Side-Chain Changes in a Nanobody Against a DnaJ Domain Protein

The target is a heat shock DnaJ domain protein from Nitratifractor, possibly one domain of the full protein: MDIRKALEILGLPSLVTRREIKERYRQLARRYHPDRDEGDAARMGEINRAYETLMEYVENFRFRFDEEEINRHNPQASLNDKFKM

The starting binder is a nanobody of 125 residues: QVQLVETGGGLVQTGGSLRLSCKASGRTFDILSMGWFRQAPGKERDFVAKIFWGTGGTTYADSVKGRFTISRDNASNMVYLLMNNLKPEDTAVYYCAAETIDSTAVSGEAAYDYWGQGTQVTVSS

The predicted pose of the binder on its target:
């Protein structure tokens, strides 16, 4: 599933935490689970696939921890880079 | 409730292969993902592989990537772990685990609500 579509299905903004994704999923699951009077198996399936699409992306995301990224977040390293020219 | 039963463990020589199976029963509609974990003697339990139930997307630990393959059969509620080119370091008890809609933890081992009893894999030199 396209990530843009998955965000739309879950009603999520483009900047979210993993926790926010899971919390939103749980809200939708409680409402649309087939065991509920308002349950809808097809819609619940779509919500599940949207959640799984986002979580696959998040769980396979590679964070940068190279010296450039570390130095960007270190005020002392940033000052040192300016004067090392 | 979800129940998980692993099978397929055993003794194998270095370089050999095994296929583990995990059968899920109970409220299997609630399953979001299935995973394999392993615990060597005296060590913490380690992640091995995960498969998302609906999409079939997979994630592997670096130590098994290229050697192990996780797969699923949704019709039979089965998850498999095909382990090729086994090494002595792969010796452990292997656990099947399920993340369901009831899970509250956002990541890691804690996200898995239900666990099997484990199956022993022993890789001899």
């Amino acid at each position: 599933m396209d990530i843009r579509k998955a965000l739309e299905i879950l009603g999520l903004p483009s900047l979210v935490t993993r926790r926010e994704i899971k919390e939103r999923y749980r809200q939708l699951a409680r409402r649309y689970h087939p065991d509920r009077d308002e349950g809808d198996a097809a819609r619940m399936g779509e919500i599940n696939r949207a959640y799984e699409t986002l979580m696959e992306y998040v769980e396979n995301f590679r964070f940068r921890f190279d010296e450039e990224e570390i130095n960007r977040h270190n005020p002392q390293a940033s000052l040192n880079d300016k004067f090392k020219m | 409730q979800v129940q998980l039963v692993e099978t397929g463990g055993g003794l194998v020589q270095t370089g050999g292969s095994l296929r583990l199976s995990c059968k899920a029963s109970g409220r299997t509609f609630d399953i979001l993902s299935m995973g394999w974990f392993r615990q060597a003697p005296g060590k913490e339990r380690d992640f091995v592989a995960k498969i998302f139930w609906g999409t079939g997307g997979t994630t592997y630990a670096d130590s098994v990537k290229g050697r192990f393959t996780i797969s699923r059969d949704n019709a039979s509620n089965m998850v498999y772990l095909l382990m090729n080119n086994l090494k002595p370091e792969d010796t452990a008890v292997y656990y099947c685990a399920a993340e369901t809609i009831d899970s509250t933890a956002v990541s890691g081992e804690a996200a898995y609500d239900y666990w099997g009893q484990g199956t022993q894999v022993t890789v001899s030199s």

Residues are numbered sequentially along each chain, without an antibody numbering scheme. The site on the target is mostly helical, with a basic stretch (Arg18, Arg19, Lys22, Arg26), an acidic stretch (Glu52, Glu56, Glu59), the aromatic Tyr25 and Tyr51, and a loop bearing His33 and Asp35. The binder's CDR3 faces the basic stretch, CDR2 the acidic one, and CDR1 the tyrosines and the loop.

All structures here are computed, so every effect on binding is a prediction and not a measurement. Each variant changes the binder and is compared with the reference, the best design up to that point.

1. Changing aspartate 102 to glutamate in CDR3 leaves predicted affinity about the same. Both residues hydrogen-bond to target Arg26 through the backbone, which probably explains why a longer side chain makes little difference. The starting design remains the reference.

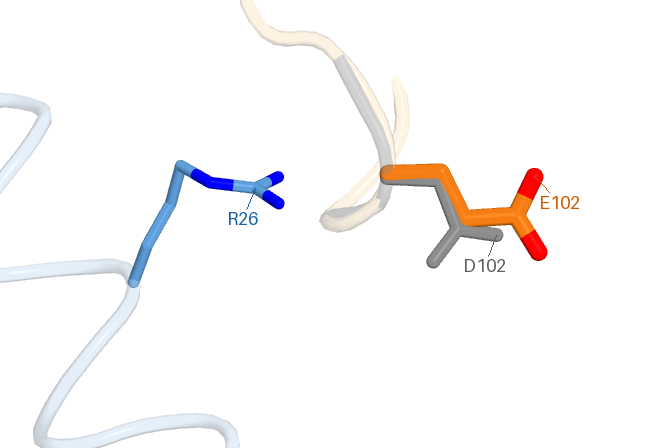
Aspartate 102 to glutamate beside target Arg26, with the old side chain gray, the new one orange and the target's residues blue. In every panel, a dashed line is a polar contact in that particular model; the description keeps to bonds found in a majority of the models.

2. Changing phenylalanine 52 to leucine in CDR2 is expected to reduce affinity. The ring lies against target Glu52, Met55 and Glu56, whereas the leucine variant cannot be placed on the target with confidence. A broad, flat side chain may be needed to cover this helix surface. Phe52 stays.

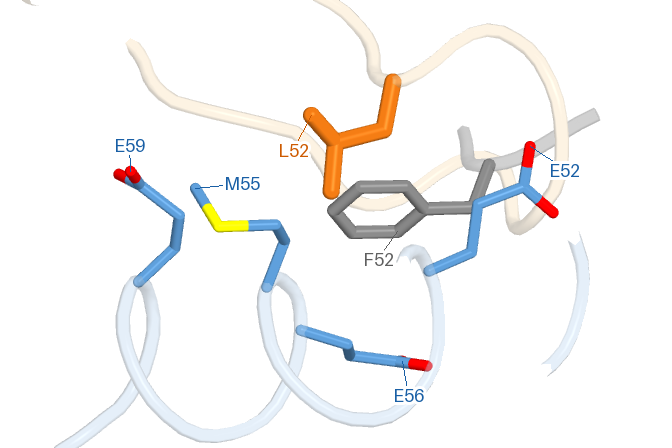
Phenylalanine 52 to leucine, with target Glu52, Met55, Glu56 and Glu59.

3. With phenylalanine 29 to arginine, isoleucine 101 to tryptophan and valine 106 to isoleucine, predicted affinity increases greatly. In CDR1, Arg29 trades packing on target His33, Pro34 and Met44 for a salt bridge to Asp35. In CDR3, Trp101 keeps the isoleucine's packing on target Tyr25 and His33, extends it to Ala29, Arg30 and Met44, and hydrogen-bonds to His33, though the backbone bond to Arg26 goes. Ile106 adds target Lys22 to its contacts with Arg18 and Arg19. The credit cannot be divided, and all three changes enter the new reference.

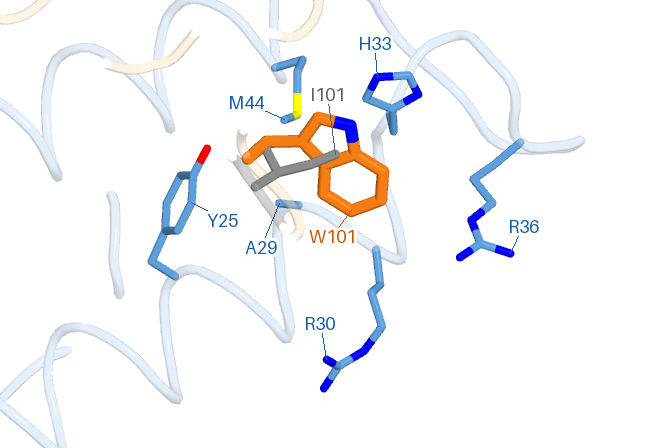
Isoleucine 101 to tryptophan among target Tyr25, Ala29, Arg30, His33, Arg36 and Met44.

4. A variant combining aspartate 30 to glutamate, serine 103 to aspartate and alanine 105 to serine is far less likely to bind, by the model. In the reference, Asp30 hydrogen-bonds to target His33, the Ser103 backbone bonds to target Lys22 and Arg26, and Ala105 only grazes Lys22. No reliable complex emerges, so the cause is unclear, and the variant is dropped.

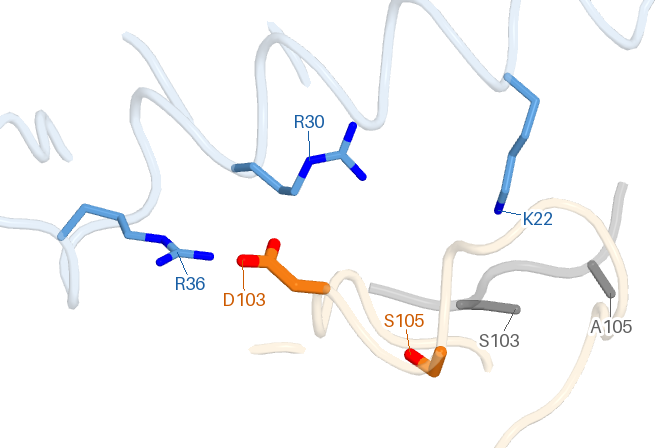
Serine 103 to aspartate and alanine 105 to serine, overlaid on the reference pose near target Lys22, Arg30 and Arg36.

5. Changing leucine 32 to arginine in CDR1 is expected to reduce affinity sharply. Leucine nestles against target Tyr25, Asn48, Tyr51 and Glu52, while the arginine variant finds no dependable placement. A long, charged side chain probably fits poorly against the two tyrosines. Leu32 is retained.

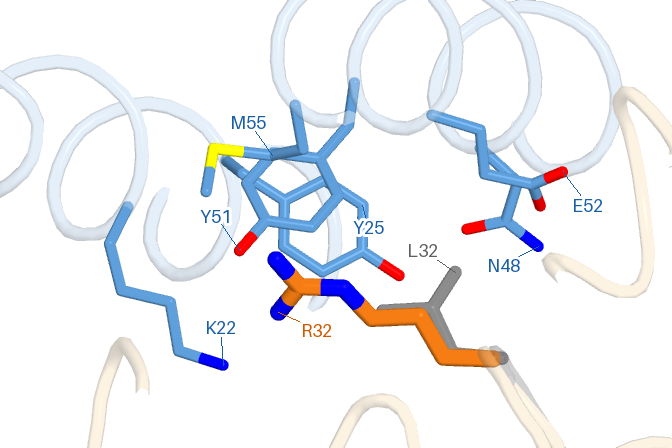
Leucine 32 to arginine, overlaid on the reference pose near target Tyr25, Asn48, Tyr51 and Glu52.

6. Changing threonine 59 to valine in CDR2 is expected to enhance affinity. Both residues rest against target Glu59 and Asn60, so the contacts alone do not explain the gain. Valine keeps threonine's shape but has a methyl in place of the hydroxyl, which may be easier to bury. This variant becomes the reference.

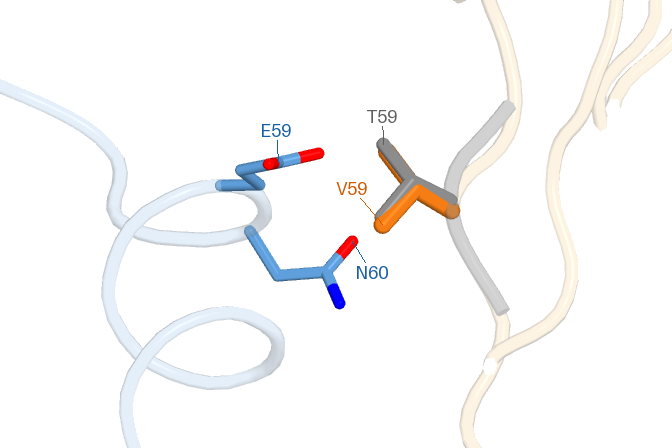
Threonine 59 to valine beside target Glu59 and Asn60.

7. With isoleucine 106 to leucine, predicted affinity is essentially unchanged. Leucine still packs against target Arg19 and Lys22, but meets Arg18 through a backbone hydrogen bond, and the binder's Ser107 loses its contact with Arg18. Either isomer seems able to lie along these long basic side chains. The reference keeps Ile106.

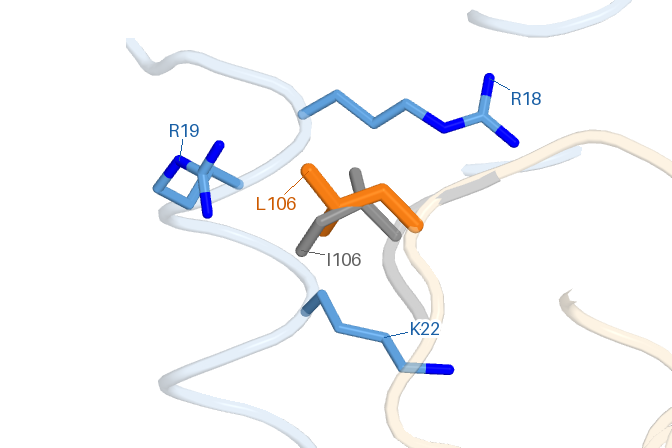
Isoleucine 106 to leucine beside target Arg18, Arg19 and Lys22.

8. When glycine 54 to serine, valine 59 to serine and threonine 104 to serine are combined, predicted affinity decreases. Ser54 adds a side-chain hydrogen bond to target Glu52, and Ser59 exchanges valine's packing for a hydrogen bond to target Asn60. Position 104 in CDR3 remains peripheral, while Trp101 loses contact with target Met44. The new polar bonds may not repay the lost packing, and none of the changes is kept.

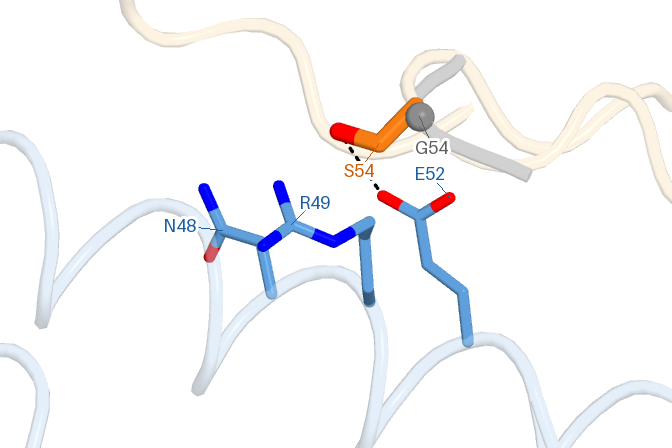
Glycine 54 to serine near target Asn48, Arg49 and Glu52.

9. Three CDR2 changes, lysine 50 to glycine, phenylalanine 52 to leucine and glycine 57 to tyrosine, give a variant far less likely to bind, by the model. They remove Lys50's salt bridge to target Glu59, replace the ring on the helix, and add bulk near target Glu56. The binder's position becomes uncertain. Leu52 was unfavorable alone, so the other changes cannot be judged. The reference stands.

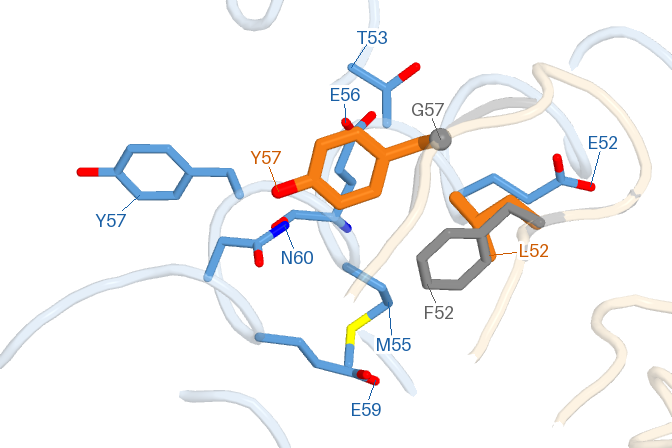
Phenylalanine 52 to leucine and glycine 57 to tyrosine, overlaid on the reference pose near target Glu52, Met55, Glu56 and Glu59.

10. Together, leucine 32 to phenylalanine, serine 103 to phenylalanine and alanine 105 to serine are expected to reduce affinity greatly. Phe32 keeps target Tyr51 and Glu52 but loses Tyr25 and Asn48. Phe103 gives up the backbone bonds to target Lys22 and Arg26 and meets Ala29 and Arg30 instead, while Ser105 makes little contact. The salt bridge from binder Glu99 to target Lys22 also breaks, suggesting that CDR3 has shifted. The variant is set aside.

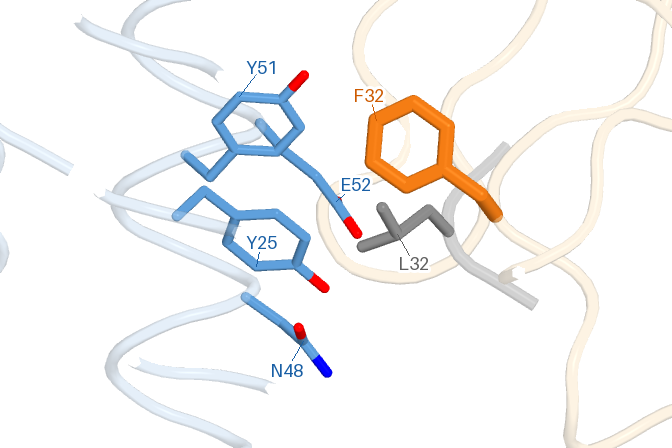
Leucine 32 to phenylalanine among target Tyr25, Asn48, Tyr51 and Glu52.

11. On changing tryptophan 101 to leucine, predicted affinity decreases. Leucine still touches target Tyr25 and His33, but it does not reach Ala29, Arg30 or Met44 and has no ring nitrogen to bond with His33. This single change suggests that tryptophan's breadth and hydrogen bond are useful here. Trp101 stays.

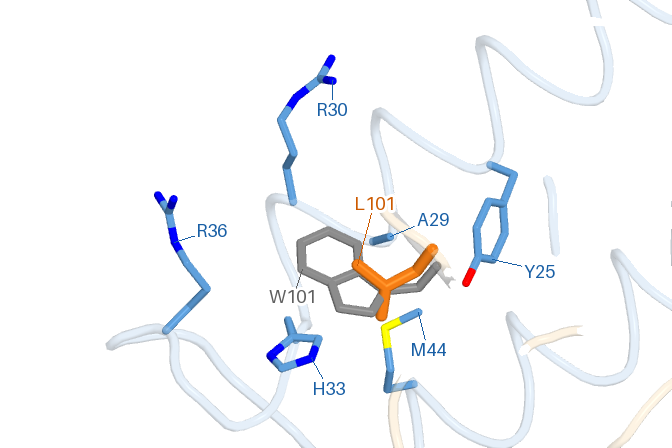
Tryptophan 101 to leucine among target Tyr25, Ala29, Arg30, His33, Arg36 and Met44.

12. A variant with leucine 32 to methionine, tryptophan 53 to threonine and glycine 54 to arginine is less likely to bind, by the model. Met32 preserves leucine's contacts, position 53 in CDR2 only brushes target Glu52 either way, and Arg54 adds packing on Glu52 without a salt bridge. The losses lie in CDR3, including the contacts of Trp101 with target Met44 and Ile106 with target Lys22. No single change can be blamed, and none is kept.

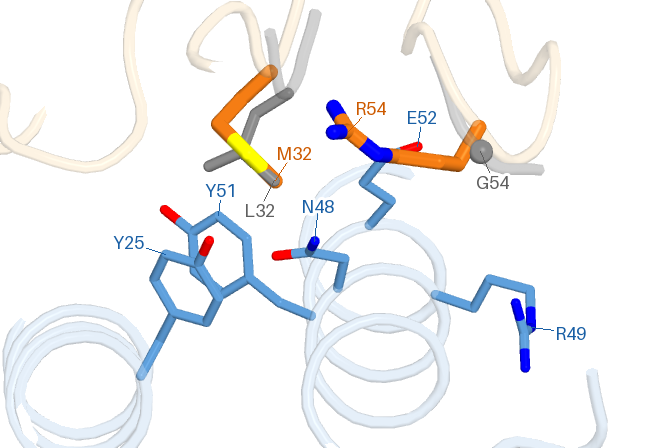
Leucine 32 to methionine and glycine 54 to arginine near target Tyr25, Asn48, Arg49, Tyr51 and Glu52.

13. With threonine 55 to glycine, threonine 58 to asparagine and glutamate 99 to glycine, predicted affinity decreases steeply. In the reference, Thr55 packs against target Arg49 and Glu52, the Thr58 backbone bonds to target Asn60, and Glu99 pairs with target Lys22. The variant has no trustworthy pose, perhaps because the glycines remove contacts and loosen CDR2 and CDR3 at once. It is discarded.

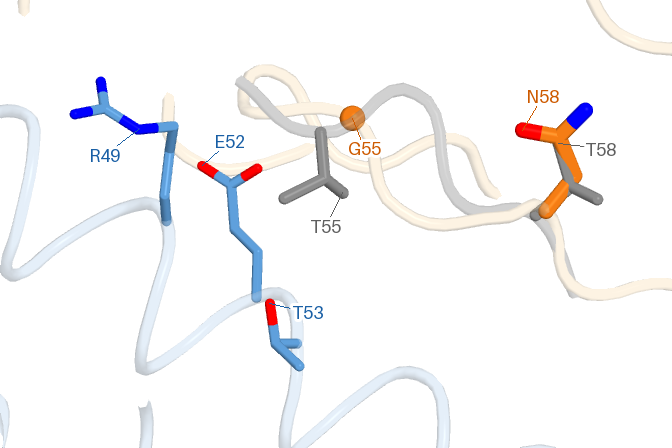
Threonine 55 to glycine and threonine 58 to asparagine, overlaid on the reference pose near target Arg49, Glu52 and Thr53.

14. Combining aspartate 30 to phenylalanine, phenylalanine 52 to isoleucine and valine 59 to threonine is expected to reduce affinity markedly. The changes remove the carboxylate that bonds to target His33, take the ring off target Met55, and reverse the gain of variant 6. Any of these could contribute to the lack of a well-defined complex. The reference is unchanged.

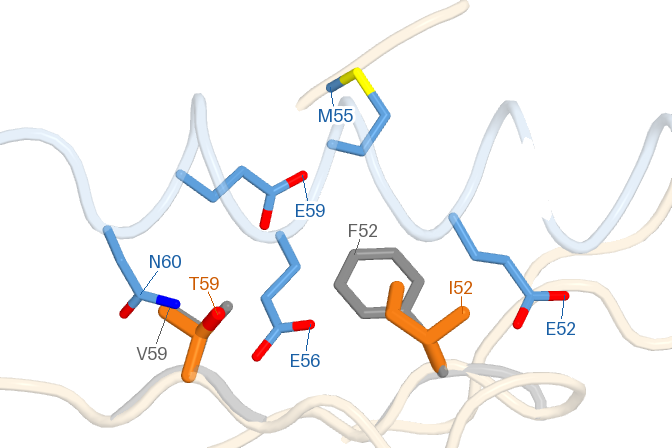
Phenylalanine 52 to isoleucine and valine 59 to threonine, overlaid on the reference pose near target Glu52, Met55, Glu56, Glu59 and Asn60.

15. Arginine 29 to phenylalanine, valine 59 to threonine and tryptophan 101 to leucine make the binder much less likely to bind, by the model. Arg29's salt bridge to target Asp35 is removed, and the variant cannot be positioned reliably. Thr59 and Leu101 each fared worse than the reference residue in single comparisons, so the value of Arg29 remains unresolved. The reference holds.

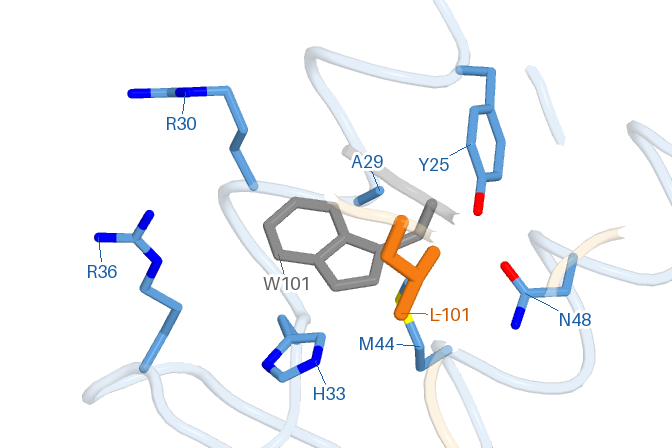
Tryptophan 101 to leucine, overlaid on the reference pose near target Tyr25, Ala29, Arg30, His33 and Met44.

16. For phenylalanine 52 to isoleucine, glycine 57 to leucine and serine 107 to aspartate, predicted affinity decreases greatly. Ser107 in CDR3 touches target Arg18, where an aspartate might pair, but no convincing complex forms to show it. Loss of the Phe52 ring, or crowding near target Glu56, may be responsible. The changes are not adopted.

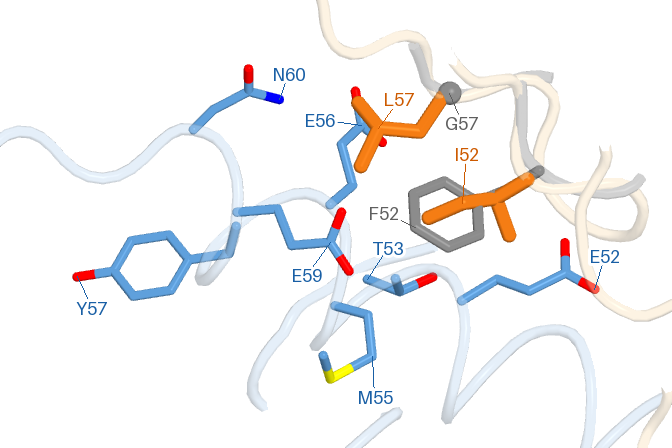
Phenylalanine 52 to isoleucine and glycine 57 to leucine, overlaid on the reference pose near target Glu52, Met55, Glu56 and Glu59.

17. The combination of phenylalanine 52 to proline, threonine 55 to asparagine and serine 103 to glutamate is expected to reduce affinity severely. Phe52 and Thr55 both pack against target Glu52, and proline may also distort the CDR2 backbone. Glu103 brings a favorable charge toward target Lys22 and Arg26, but the pose is too uncertain to judge its effect. The reference is retained.

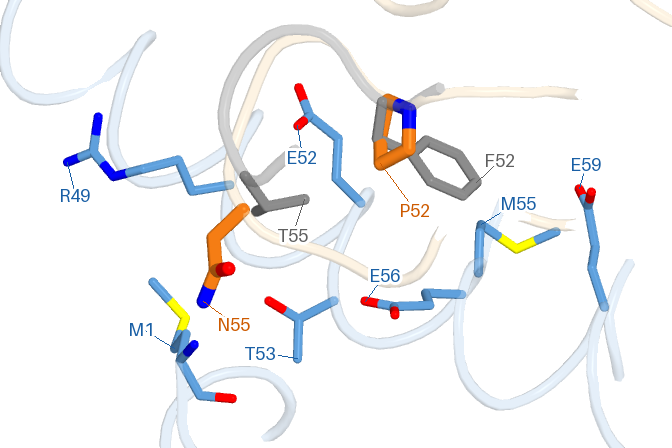
Threonine 55 to asparagine and phenylalanine 52 to proline, overlaid on the reference pose near target Arg49, Glu52, Met55 and Glu56.

18. With leucine 32 to tyrosine, the binder is far less likely to bind, by the model. Like Phe32 in variant 10, tyrosine keeps target Tyr51 and Glu52 but loses Tyr25 and Asn48. Trp101 also loses target Met44, and Ile106 loses target Lys22. A rigid ring appears too bulky to settle where leucine does. Leu32 stays.

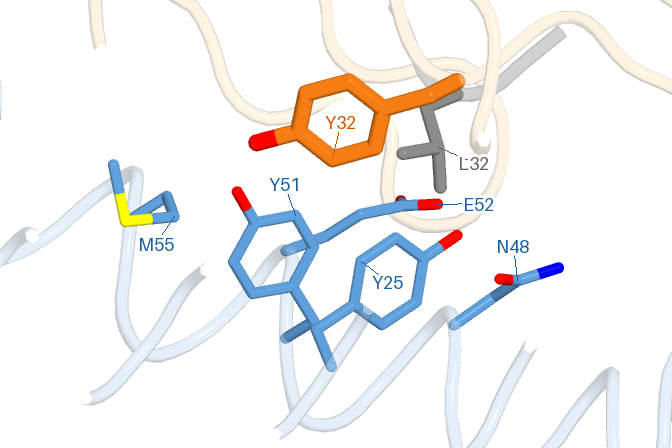
Leucine 32 to tyrosine among target Tyr25, Asn48, Tyr51, Glu52 and Met55.

19. With lysine 50 to alanine, glycine 54 to asparagine and serine 103 to glycine, predicted affinity decreases sharply. Ala50 loses the salt bridge to target Glu59, and Gly103 keeps the backbone bond to target Arg26 but not to Lys22. Asn54 gains a hydrogen bond and packing with target Glu52. However, binder Asp30 loses its bond to target His33 and sits near the like-charged Asp35, and Leu32 loses packing. These losses seem to outweigh the gains, and the variant is rejected.

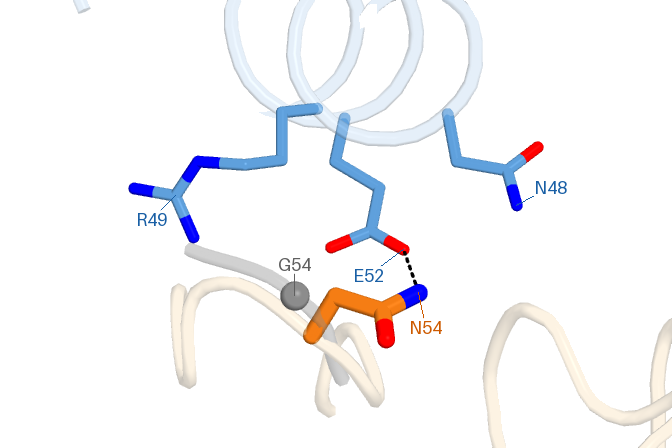
Glycine 54 to asparagine near target Asn48, Arg49 and Glu52.

The best design is variant 6, which carries Arg29, Val59, Trp101 and Ile106. Its predicted affinity is far above that of the start, and its modeled interface is moderately confident: QVQLVETGGGLVQTGGSLRLSCKASGRTRDILSMGWFRQAPGKERDFVAKIFWGTGGTVYADSVKGRFTISRDNASNMVYLLMNNLKPEDTAVYYCAAETWDSTAISGEAAYDYWGQGTQVTVSS

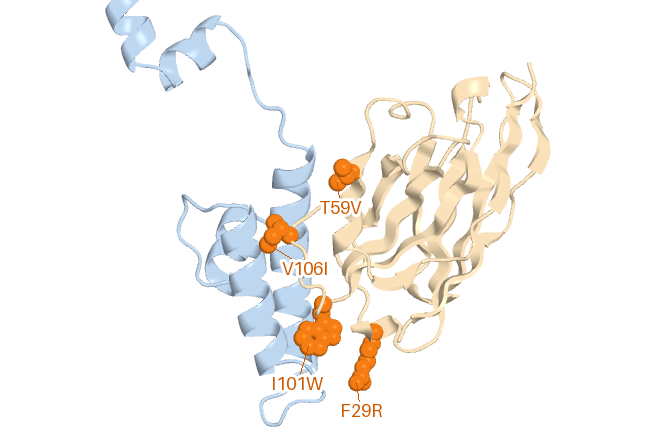
The final complex, with the target pale blue, the binder pale orange and the side chains that differ from the start as orange spheres.

For this target, the predictions favor well-fitted packing flanked by complementary charges. Single changes give the clearest support to four binder positions: leucine at 32 against target Tyr25 and Tyr51, phenylalanine at 52 over target Met55 and its neighboring glutamates, valine at 59 beside target Glu59 and Asn60, and tryptophan at 101 spanning target Tyr25, His33 and Met44. Position 106 accepts isoleucine or leucine, and 102 accepted either acidic residue in the starting design.

The favored design also pairs binder Arg27 and Arg29 with target Asp35, binder Asp30 with target His33, binder Lys50 with target Glu59, and binder Glu99 with target Lys22, although none of these was tested alone. The predictions argue against arginine or an aromatic ring at 32 and against smaller aliphatic residues at 52 or 101. More tentatively, they favor keeping Gly54 and Ser103, since every replacement there came in a combination that fared worse, even when it added contacts.